# A nanobody at the surface of a DUF6916 protein

The surface this nanobody covers is a patch of β-strands beside a helix and its flanking loops, on a bacterial DUF6916 domain-containing protein. Every complex here is a computed model, and every binding outcome is a prediction rather than a measurement.

Target sequence: MNRLPPMSATSFPPPDFELDDALYARALTWSDAQALAQQTVSFFMAEGEHTIGIDMQVLGATQTSIDTPGMLQFSLVFRGPRQPQLSQRTYRVRHAQLGDYAIFITPIAQSAGHVDYEACFSHAV

Starting nanobody: QLQLVESGGGLVQAGGSMRLSCAASRNVSIVEMGWHRQAPGKQRELVAKIIGSNIYYADSVKGRFTISRDNTKNTVYLQMNSLKVEDTAVYYCAAEGFQEDDLYWGQGTQVTVSS

Predicted starting complex, target first:
């Protein structure tokens, strides 16, 4: 059974964190991932009626070995602050030159100063 | 109105393989597609998700299950290898749009793994 949207859906411009069809259609390629490595990106989320951006450092882009021939798989790891800690879900992510992507992340590690998140990607080659 | 129909479930011996399919009634290339499962007496859990080229697997299935999509057929697949008895569940296809209440489910397909 489909849920109805909340009634508050929109006498205001969409917040920066809002996802849309163009973002979901945009591929994050291996070339993009390599360009993002060691750079900063912003993850956007709602906080009340406001949009906040959380800066994260892209620690690296890594190709992964897989048993599936004809697939290129890689991952990105993002390092962010202890607070706020982001949930496992899709976020709007912005790089200053490459623009915006929709990226599903999973928290993978926590330490005294930071939280690390992973996003995995798979492309047919 | 988006409709999802799962198929491919059935009985399989432990260590075996099975491929589930989820046929969508319209284009789903721009939504999050996923597989959830619900074992008897347990809550439904996310197993795998695909958003464009972005993929996710639950820890319990990493390395054994593969999600994929054929956008020309509006179909999402779950390839399940090295099946274990604990994988026994009803598997549900889900589509999640970008609006927060935009979630659609199929009717489910039973997967039973026997030892």
């Amino acid at each position: 059974m489909n849920r109805l949207p909340p009634m508050s859906a929109t006498s205001f411009p969409p917040p920066d964190f809002e996802l849309d069809d163009a973002l979901y259609a945009r591929a994050l390629t291996w070339s993009d991932a390599q360009a993002l490595a060691q750079q900063t990106v912003s993850f956007f989320m709602a906080e009340g009626e406001h949009t906040i951006g959380i800066d994260m450092q892209v620690l690296g882009a890594t190709q992964t070995s897989i048993d599936t021939p004809g697939m290129l798989q890689f991952s990105l790891v993002f390092r962010g602050p202890r607070q706020p800690q982001l949930s496992q879900r899709t976020y709007r992510v912005r790089h200053a030159q490459l623009g915006d992507y929709a990226i599903f992340i999973t928290p993978i590690a926590q330490s005294a100063g930071h939280v690390d998140y992973e996003a995995c990607f798979s492309h047919a080659v | 109105q988006l409709q999802l129909v799962e198929s491919g479930g059935g009985l399989v011996q432990a260590g075996g393989s099975m491929r589930l399919s989820c046929a969508a009634s319209r284009n789903v290339s721009i939504v999050e597609m996923g597989w959830h499962r619900q074992a008897p007496g347990k809550q439904r859990e996310l197993v795998a998700k695909i958003i464009g080229s972005n993929i996710y697997y639950a820890d319990s299935v990493k390395g054994r299950f593969t999600i994929s999509r054929d956008n020309t057929k509006n179909t999402v697949y779950l390839q399940m290898n090295s099946l274990k008895v604990e994988d026994t569940a009803v598997y549900y296809c889900a589509a999640e749009g970008f609006q927060e209440d935009d979630l659609y489910w199929g009717q489910g397909t039973q997967v039973t793994v026997s030892s």

Numbering runs sequentially along each chain and follows no antibody scheme. The binder's CDR2 pairs backbone to backbone with the target strand at C120 and S122 and lies over target F104. CDR1 and CDR3 meet the helix around target D21 and Y24.

## 1. Y to F at position 104

The binder's Y104, in CDR3, has no lasting contact with the target. Removing its hydroxyl leaves predicted affinity about the same. Phenylalanine makes no consistent contact either, so the interface probably has little use for this position. The starting design stays.

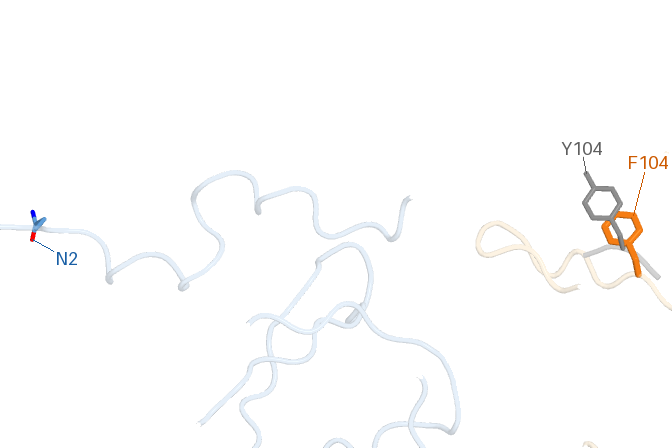
Y to F at position 104 with target N2, showing the old side chain in gray, the new one in orange and the target in blue. Only one of the repeated predictions is pictured each time, with dashes for its possible hydrogen bonds; some don't hold up in repeat predictions, and the text doesn't count them.

## 2. N to S at position 54

N54, in CDR2, hydrogen-bonds to the backbone of target F104 and C120 and rests against F104 and F121. The serine mutant comes out about level in the prediction and is not kept.

Serine retains the bond to target F104 and the contact with F121. Elsewhere, binder S53 reaches target A27, and binder T66 hydrogen-bonds to target T68, which may offset what the shorter side chain gives up.

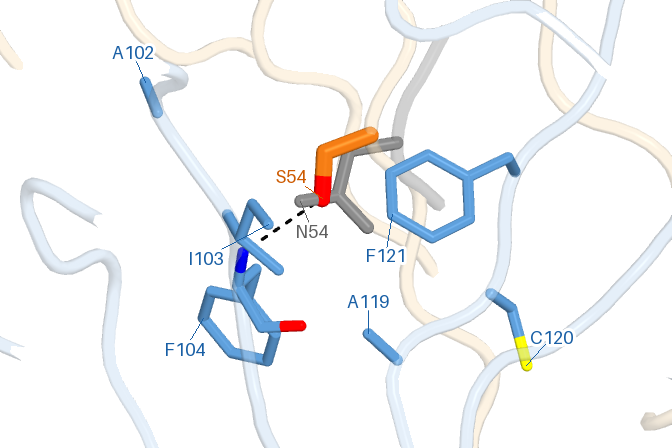
N to S at position 54, with target F104, C120 and F121.

## 3. N to A at position 54

Here a methyl group replaces the side chain that bonds to the backbone of target F104 and C120. The predicted loss is large, and the complex cannot be modeled with confidence. Since alanine differs from the tolerated serine only by a hydroxyl, hydrogen bonding appears to matter here.

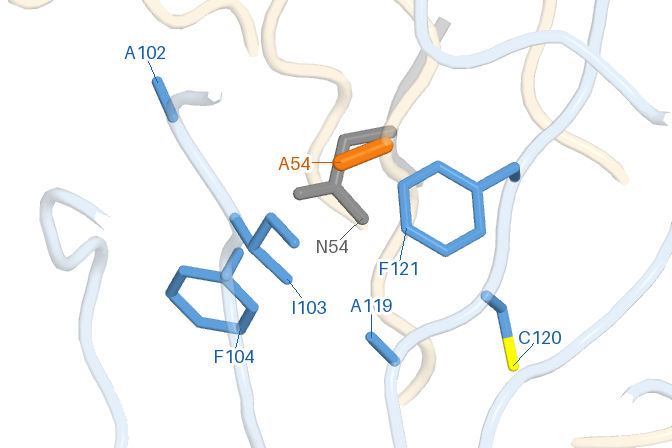
N to A at position 54, beside target F104, C120 and F121.

## 4. N to L at position 54

Leucine puts a nonpolar group of roughly asparagine's size against the same target backbone and F121. This mutant is predicted to bind much more weakly than the start. No reliable placement emerges, but bulk seems a poor substitute for a partner to the backbone's polar groups.

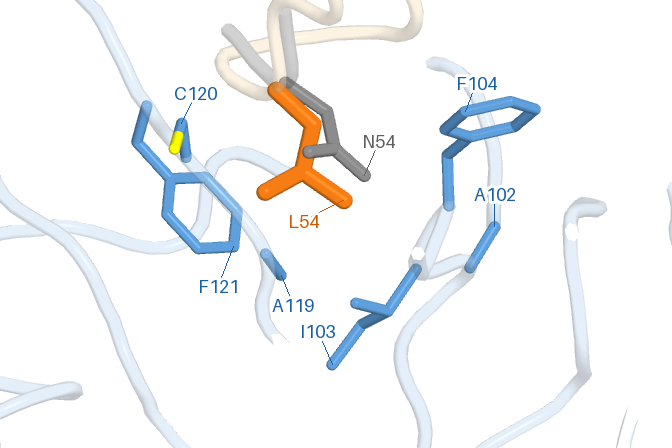
N to L at position 54, overlaid on the earlier design's pose, with target F104, C120 and F121.

## 5. Y to L at position 56

The binder's Y56, also in CDR2, lies against target Q88, F104 and T106. Leucine comes out far behind the start in the prediction. Its contacts are uncertain, but the result suggests that hydrophobicity alone cannot replace the tyrosine.

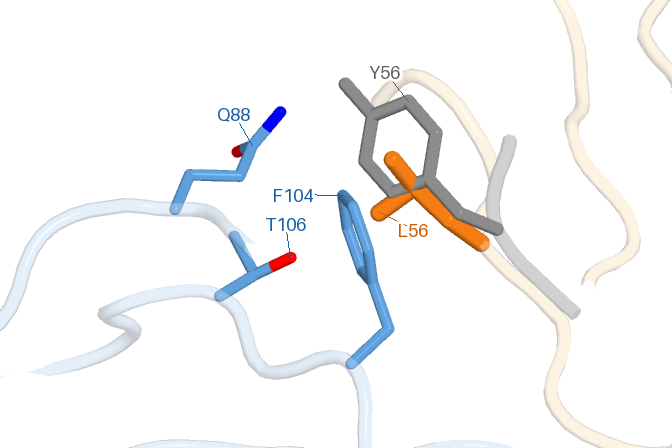
Y to L at position 56, with target Q88, F104 and T106.

## 6. Y to V at position 56

Valine brings a short, branched side chain to where tyrosine meets target Q88, F104 and T106. Predicted affinity is much lower, and the binder's position is unresolved. Valine is probably too short to cover the patch that the ring spans.

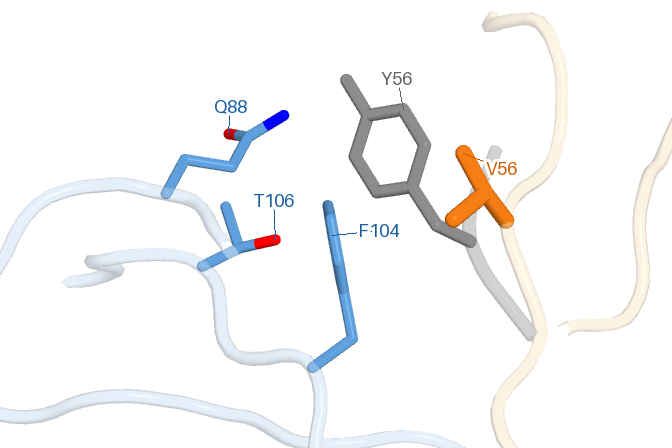
Y to V at position 56, beside target Q88, F104 and T106.

## 7. Y to F at position 56

This substitution preserves the ring that touches target Q88, F104 and T106 and removes only its hydroxyl. Predicted binding is essentially unchanged. Phenylalanine touches the same residues, pointing to the flat aromatic face as the useful feature. The start remains the best design so far.

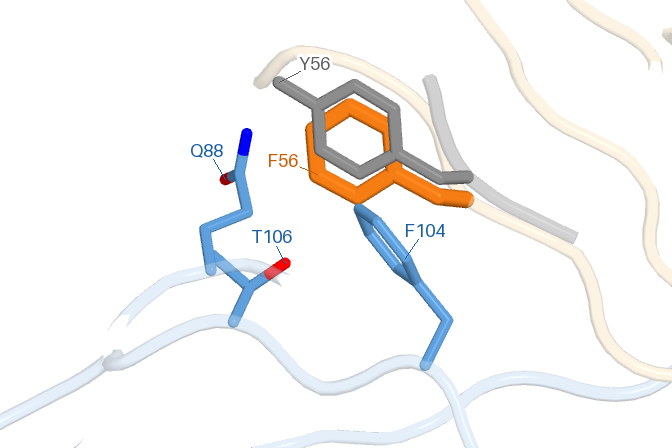
Y to F at position 56, with target Q88, F104 and T106.

## 8. I to N at position 55

Binder I55 pairs its backbone with target C120 and nestles against C120, F121 and S122. Asparagine is predicted to diminish binding, and it yields no trustworthy arrangement of the chains. A polar residue that is less at home in a strand may undermine both the packing and the pairing.

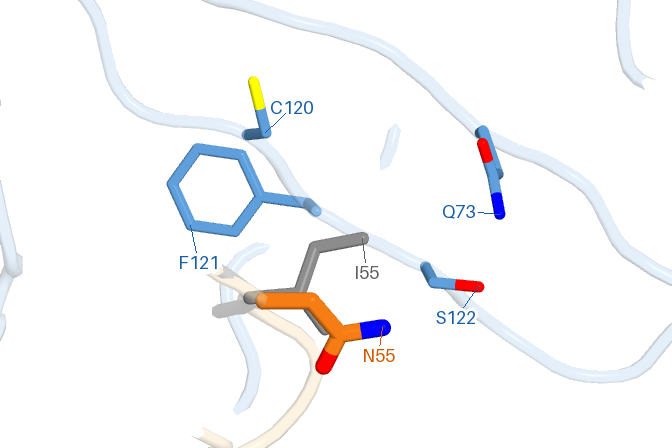
I to N at position 55, overlaid on the earlier design's pose, with target C120, F121 and S122.

## 9. E to D at position 32

E32, in CDR1, hydrogen-bonds to target Y24 and T90 and leans on Y24. Shortening it to aspartate brings a predicted loss. The model is too uncertain to show contacts, but with the charge unchanged, insufficient reach to the target's hydroxyls is a plausible cause.

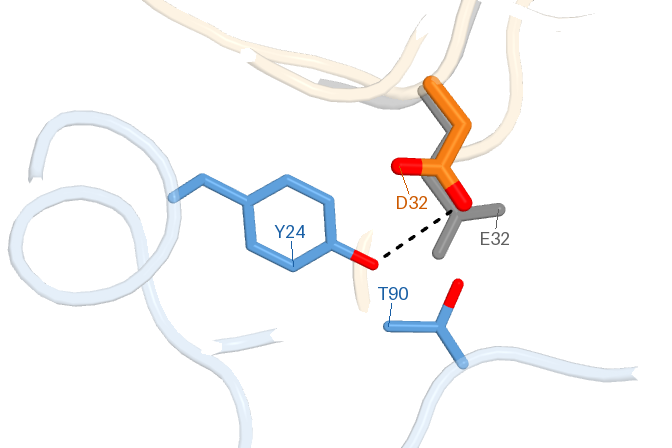
E to D at position 32, with target Y24 and T90.

## 10. Y to I at position 56

Isoleucine, a carbon larger than valine, takes the place of the ring against target Q88, F104 and T106. It falls far behind the start in the prediction, with no dependable binding geometry. Together with leucine and valine, it suggests that branched aliphatic shapes fit this patch poorly.

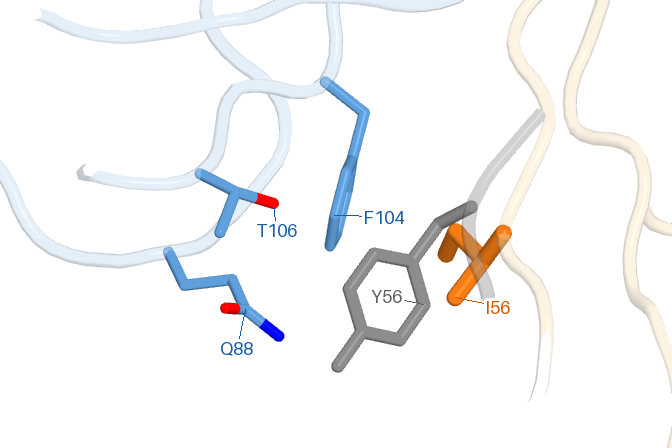
Y to I at position 56, beside target Q88, F104 and T106.

## 11. E to L at position 32

Leucine removes the carboxylate that bonds to target Y24 and T90. The result is a large predicted loss, and the binder finds no convincing position. Losing the polar group altogether seems to cost more than shortening its reach. The start is still the best design so far.

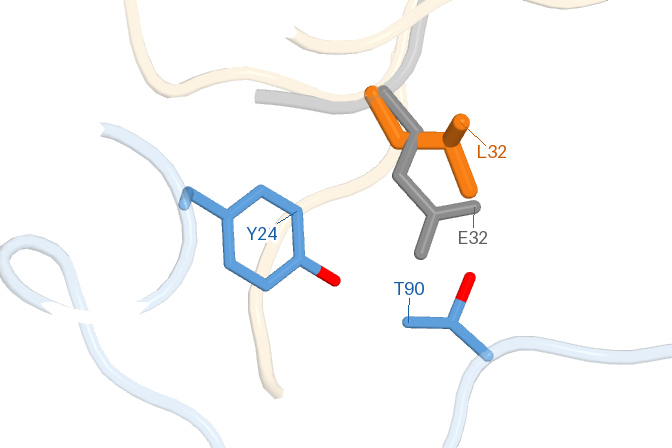
E to L at position 32, overlaid on the earlier design's pose, with target Y24 and T90.

## 12. F to R at position 98

F98, in CDR3, sits against target L19, D20, D21 and Y24. With arginine there, the nanobody is predicted to bind more tightly, and it becomes the best design so far.

R98 forms a salt bridge with target D21. Nearby, binder V31 gains contact with target Y24, while binder I30 loses touch with D21. A positive charge probably suits this acidic stretch better than a nonpolar ring does.

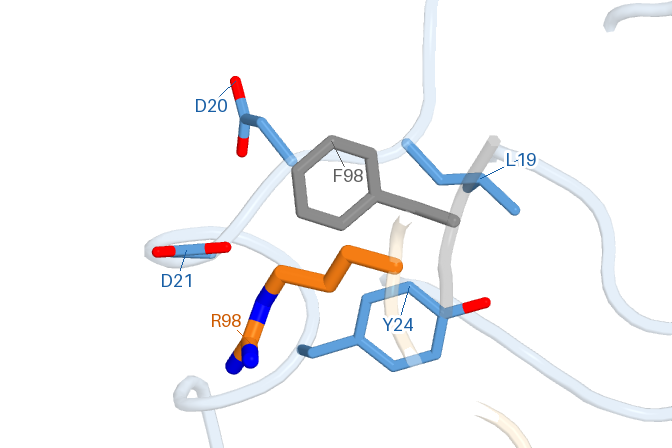
F to R at position 98, with target L19, D20, D21 and Y24.

## 13. V to F at position 31

In the design carrying R98, CDR1's V31 touches target Y24. Phenylalanine is predicted to boost binding and is carried forward.

The new ring has no persistent target contact, so its own interactions do not explain the gain. Binder I30 returns to target D21, however, and binder R98 now lies against target Y24. The effect may be indirect, through the way the loops settle.

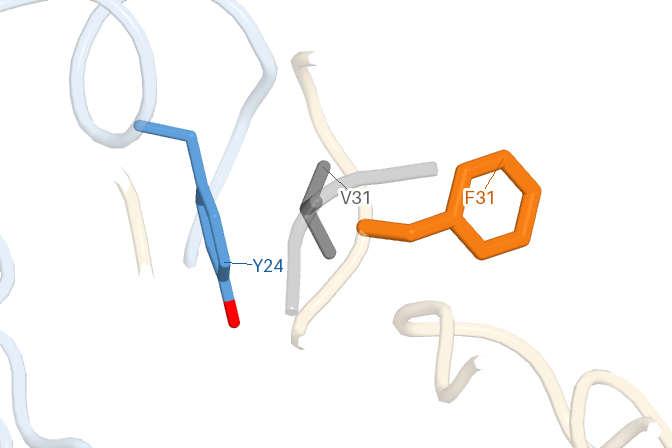
V to F at position 31, with target Y24.

## 14. Y to H at position 56

With F31 and R98 in place, binder Y56 still covers target Q88, F104 and T106, and also hydrogen-bonds to Q88. Predicted affinity is lower with histidine, so tyrosine stays.

Histidine touches target F104 and T106 and bonds to T106, but loses Q88. Because phenylalanine is tolerated in the starting design, the smaller, more polar ring is a likelier cause than the missing hydroxyl.

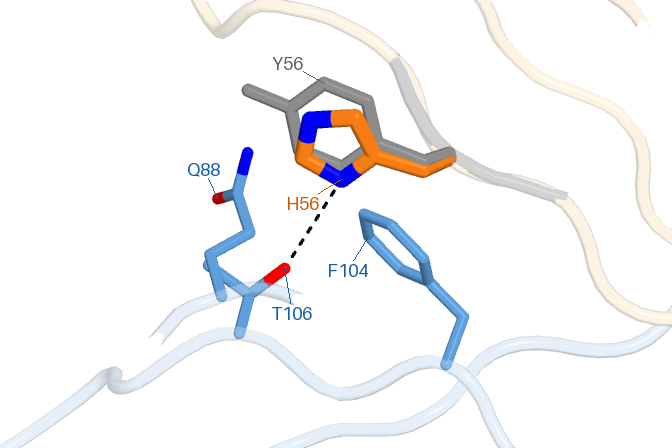
Y to H at position 56, with target Q88, F104 and T106.

## 15. I to V at position 55

Valine trims a carbon from binder I55, which runs along target C120, F121 and S122. This mutant comes out ahead in the prediction, and V55 joins F31 and R98 in the best design so far.

The packing partners and the backbone bond to target C120 are unchanged, so the contacts offer no explanation. Unlike asparagine, valine remains nonpolar and β-branched, and it may simply fit more comfortably than isoleucine.

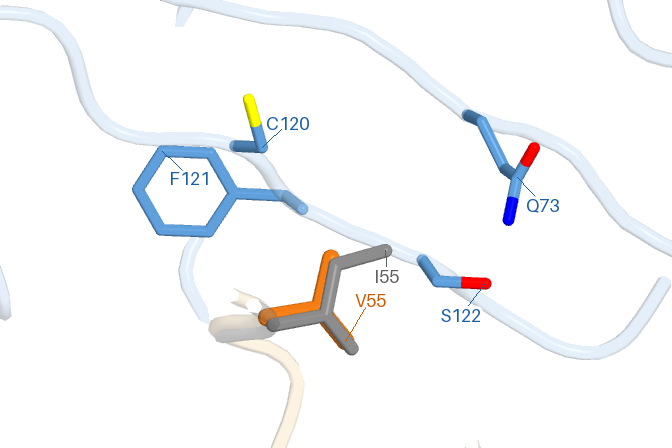
I to V at position 55, with target C120, F121 and S122.

## 16. E to I at position 32

Binder E32 still hydrogen-bonds to target Y24 and T90. Isoleucine is predicted to diminish binding sharply, so glutamate stays.

Isoleucine touches target Y24, but the hydrogen bonds vanish, and binder R98 loses a contact with target L19. Binder N54 gains contact with target I103 and binder Y57 bonds to target Q73, apparently without compensating. As with leucine, the missing carboxylate is the likely cost.

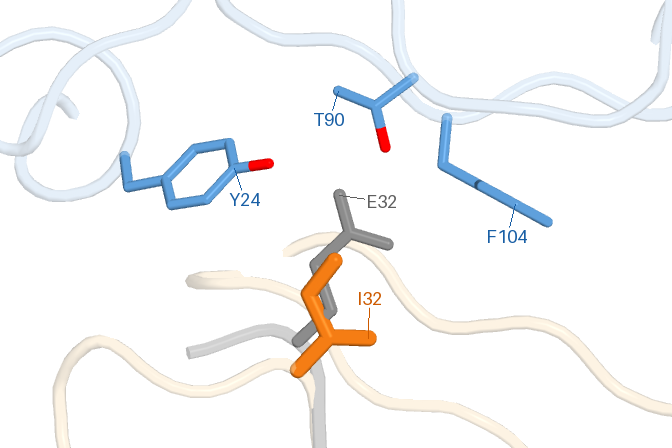
E to I at position 32, with target Y24, T90 and F104.

## What the predictions favor

The best design overall combines V to F at position 31, I to V at position 55 and F to R at position 98. Its complex is modeled with confidence, and its predicted affinity is much higher than that of the start.

Final nanobody: QLQLVESGGGLVQAGGSMRLSCAASRNVSIFEMGWHRQAPGKQRELVAKIIGSNVYYADSVKGRFTISRDNTKNTVYLQMNSLKVEDTAVYYCAAEGRQEDDLYWGQGTQVTVSS

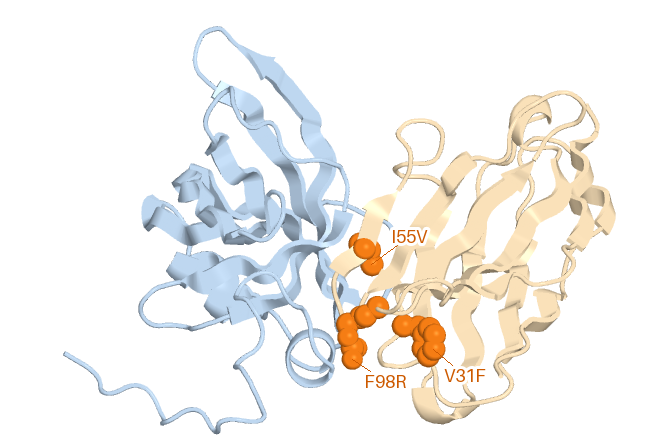
The whole final complex, with the target pale blue, the binder pale orange and the side chains that differ from the start as orange spheres.

Along the target's strands, the predictions favor a CDR2 that pairs with the backbone. Binder position 54 needs a small hydrogen-bonding residue, asparagine or serine. Position 55 suits a nonpolar, β-branched one, preferably valine, and position 56 calls for tyrosine or phenylalanine over target Q88, F104 and T106. Binder K49 and I51 on target F104, binder S53 at target S122 and H123, and a salt bridge from binder K62 to target E118 also line the final interface, though no mutant tests them.

Around the helix, the predictions favor glutamate at binder position 32, reaching target Y24 and T90, and arginine at 98, pairing with target D21. Phenylalanine at 31 seems to help indirectly.

They argue against shortening the binder's acid at 32, nonpolar replacements at 32 or 54, asparagine at 55, and branched aliphatic residues or histidine at 56.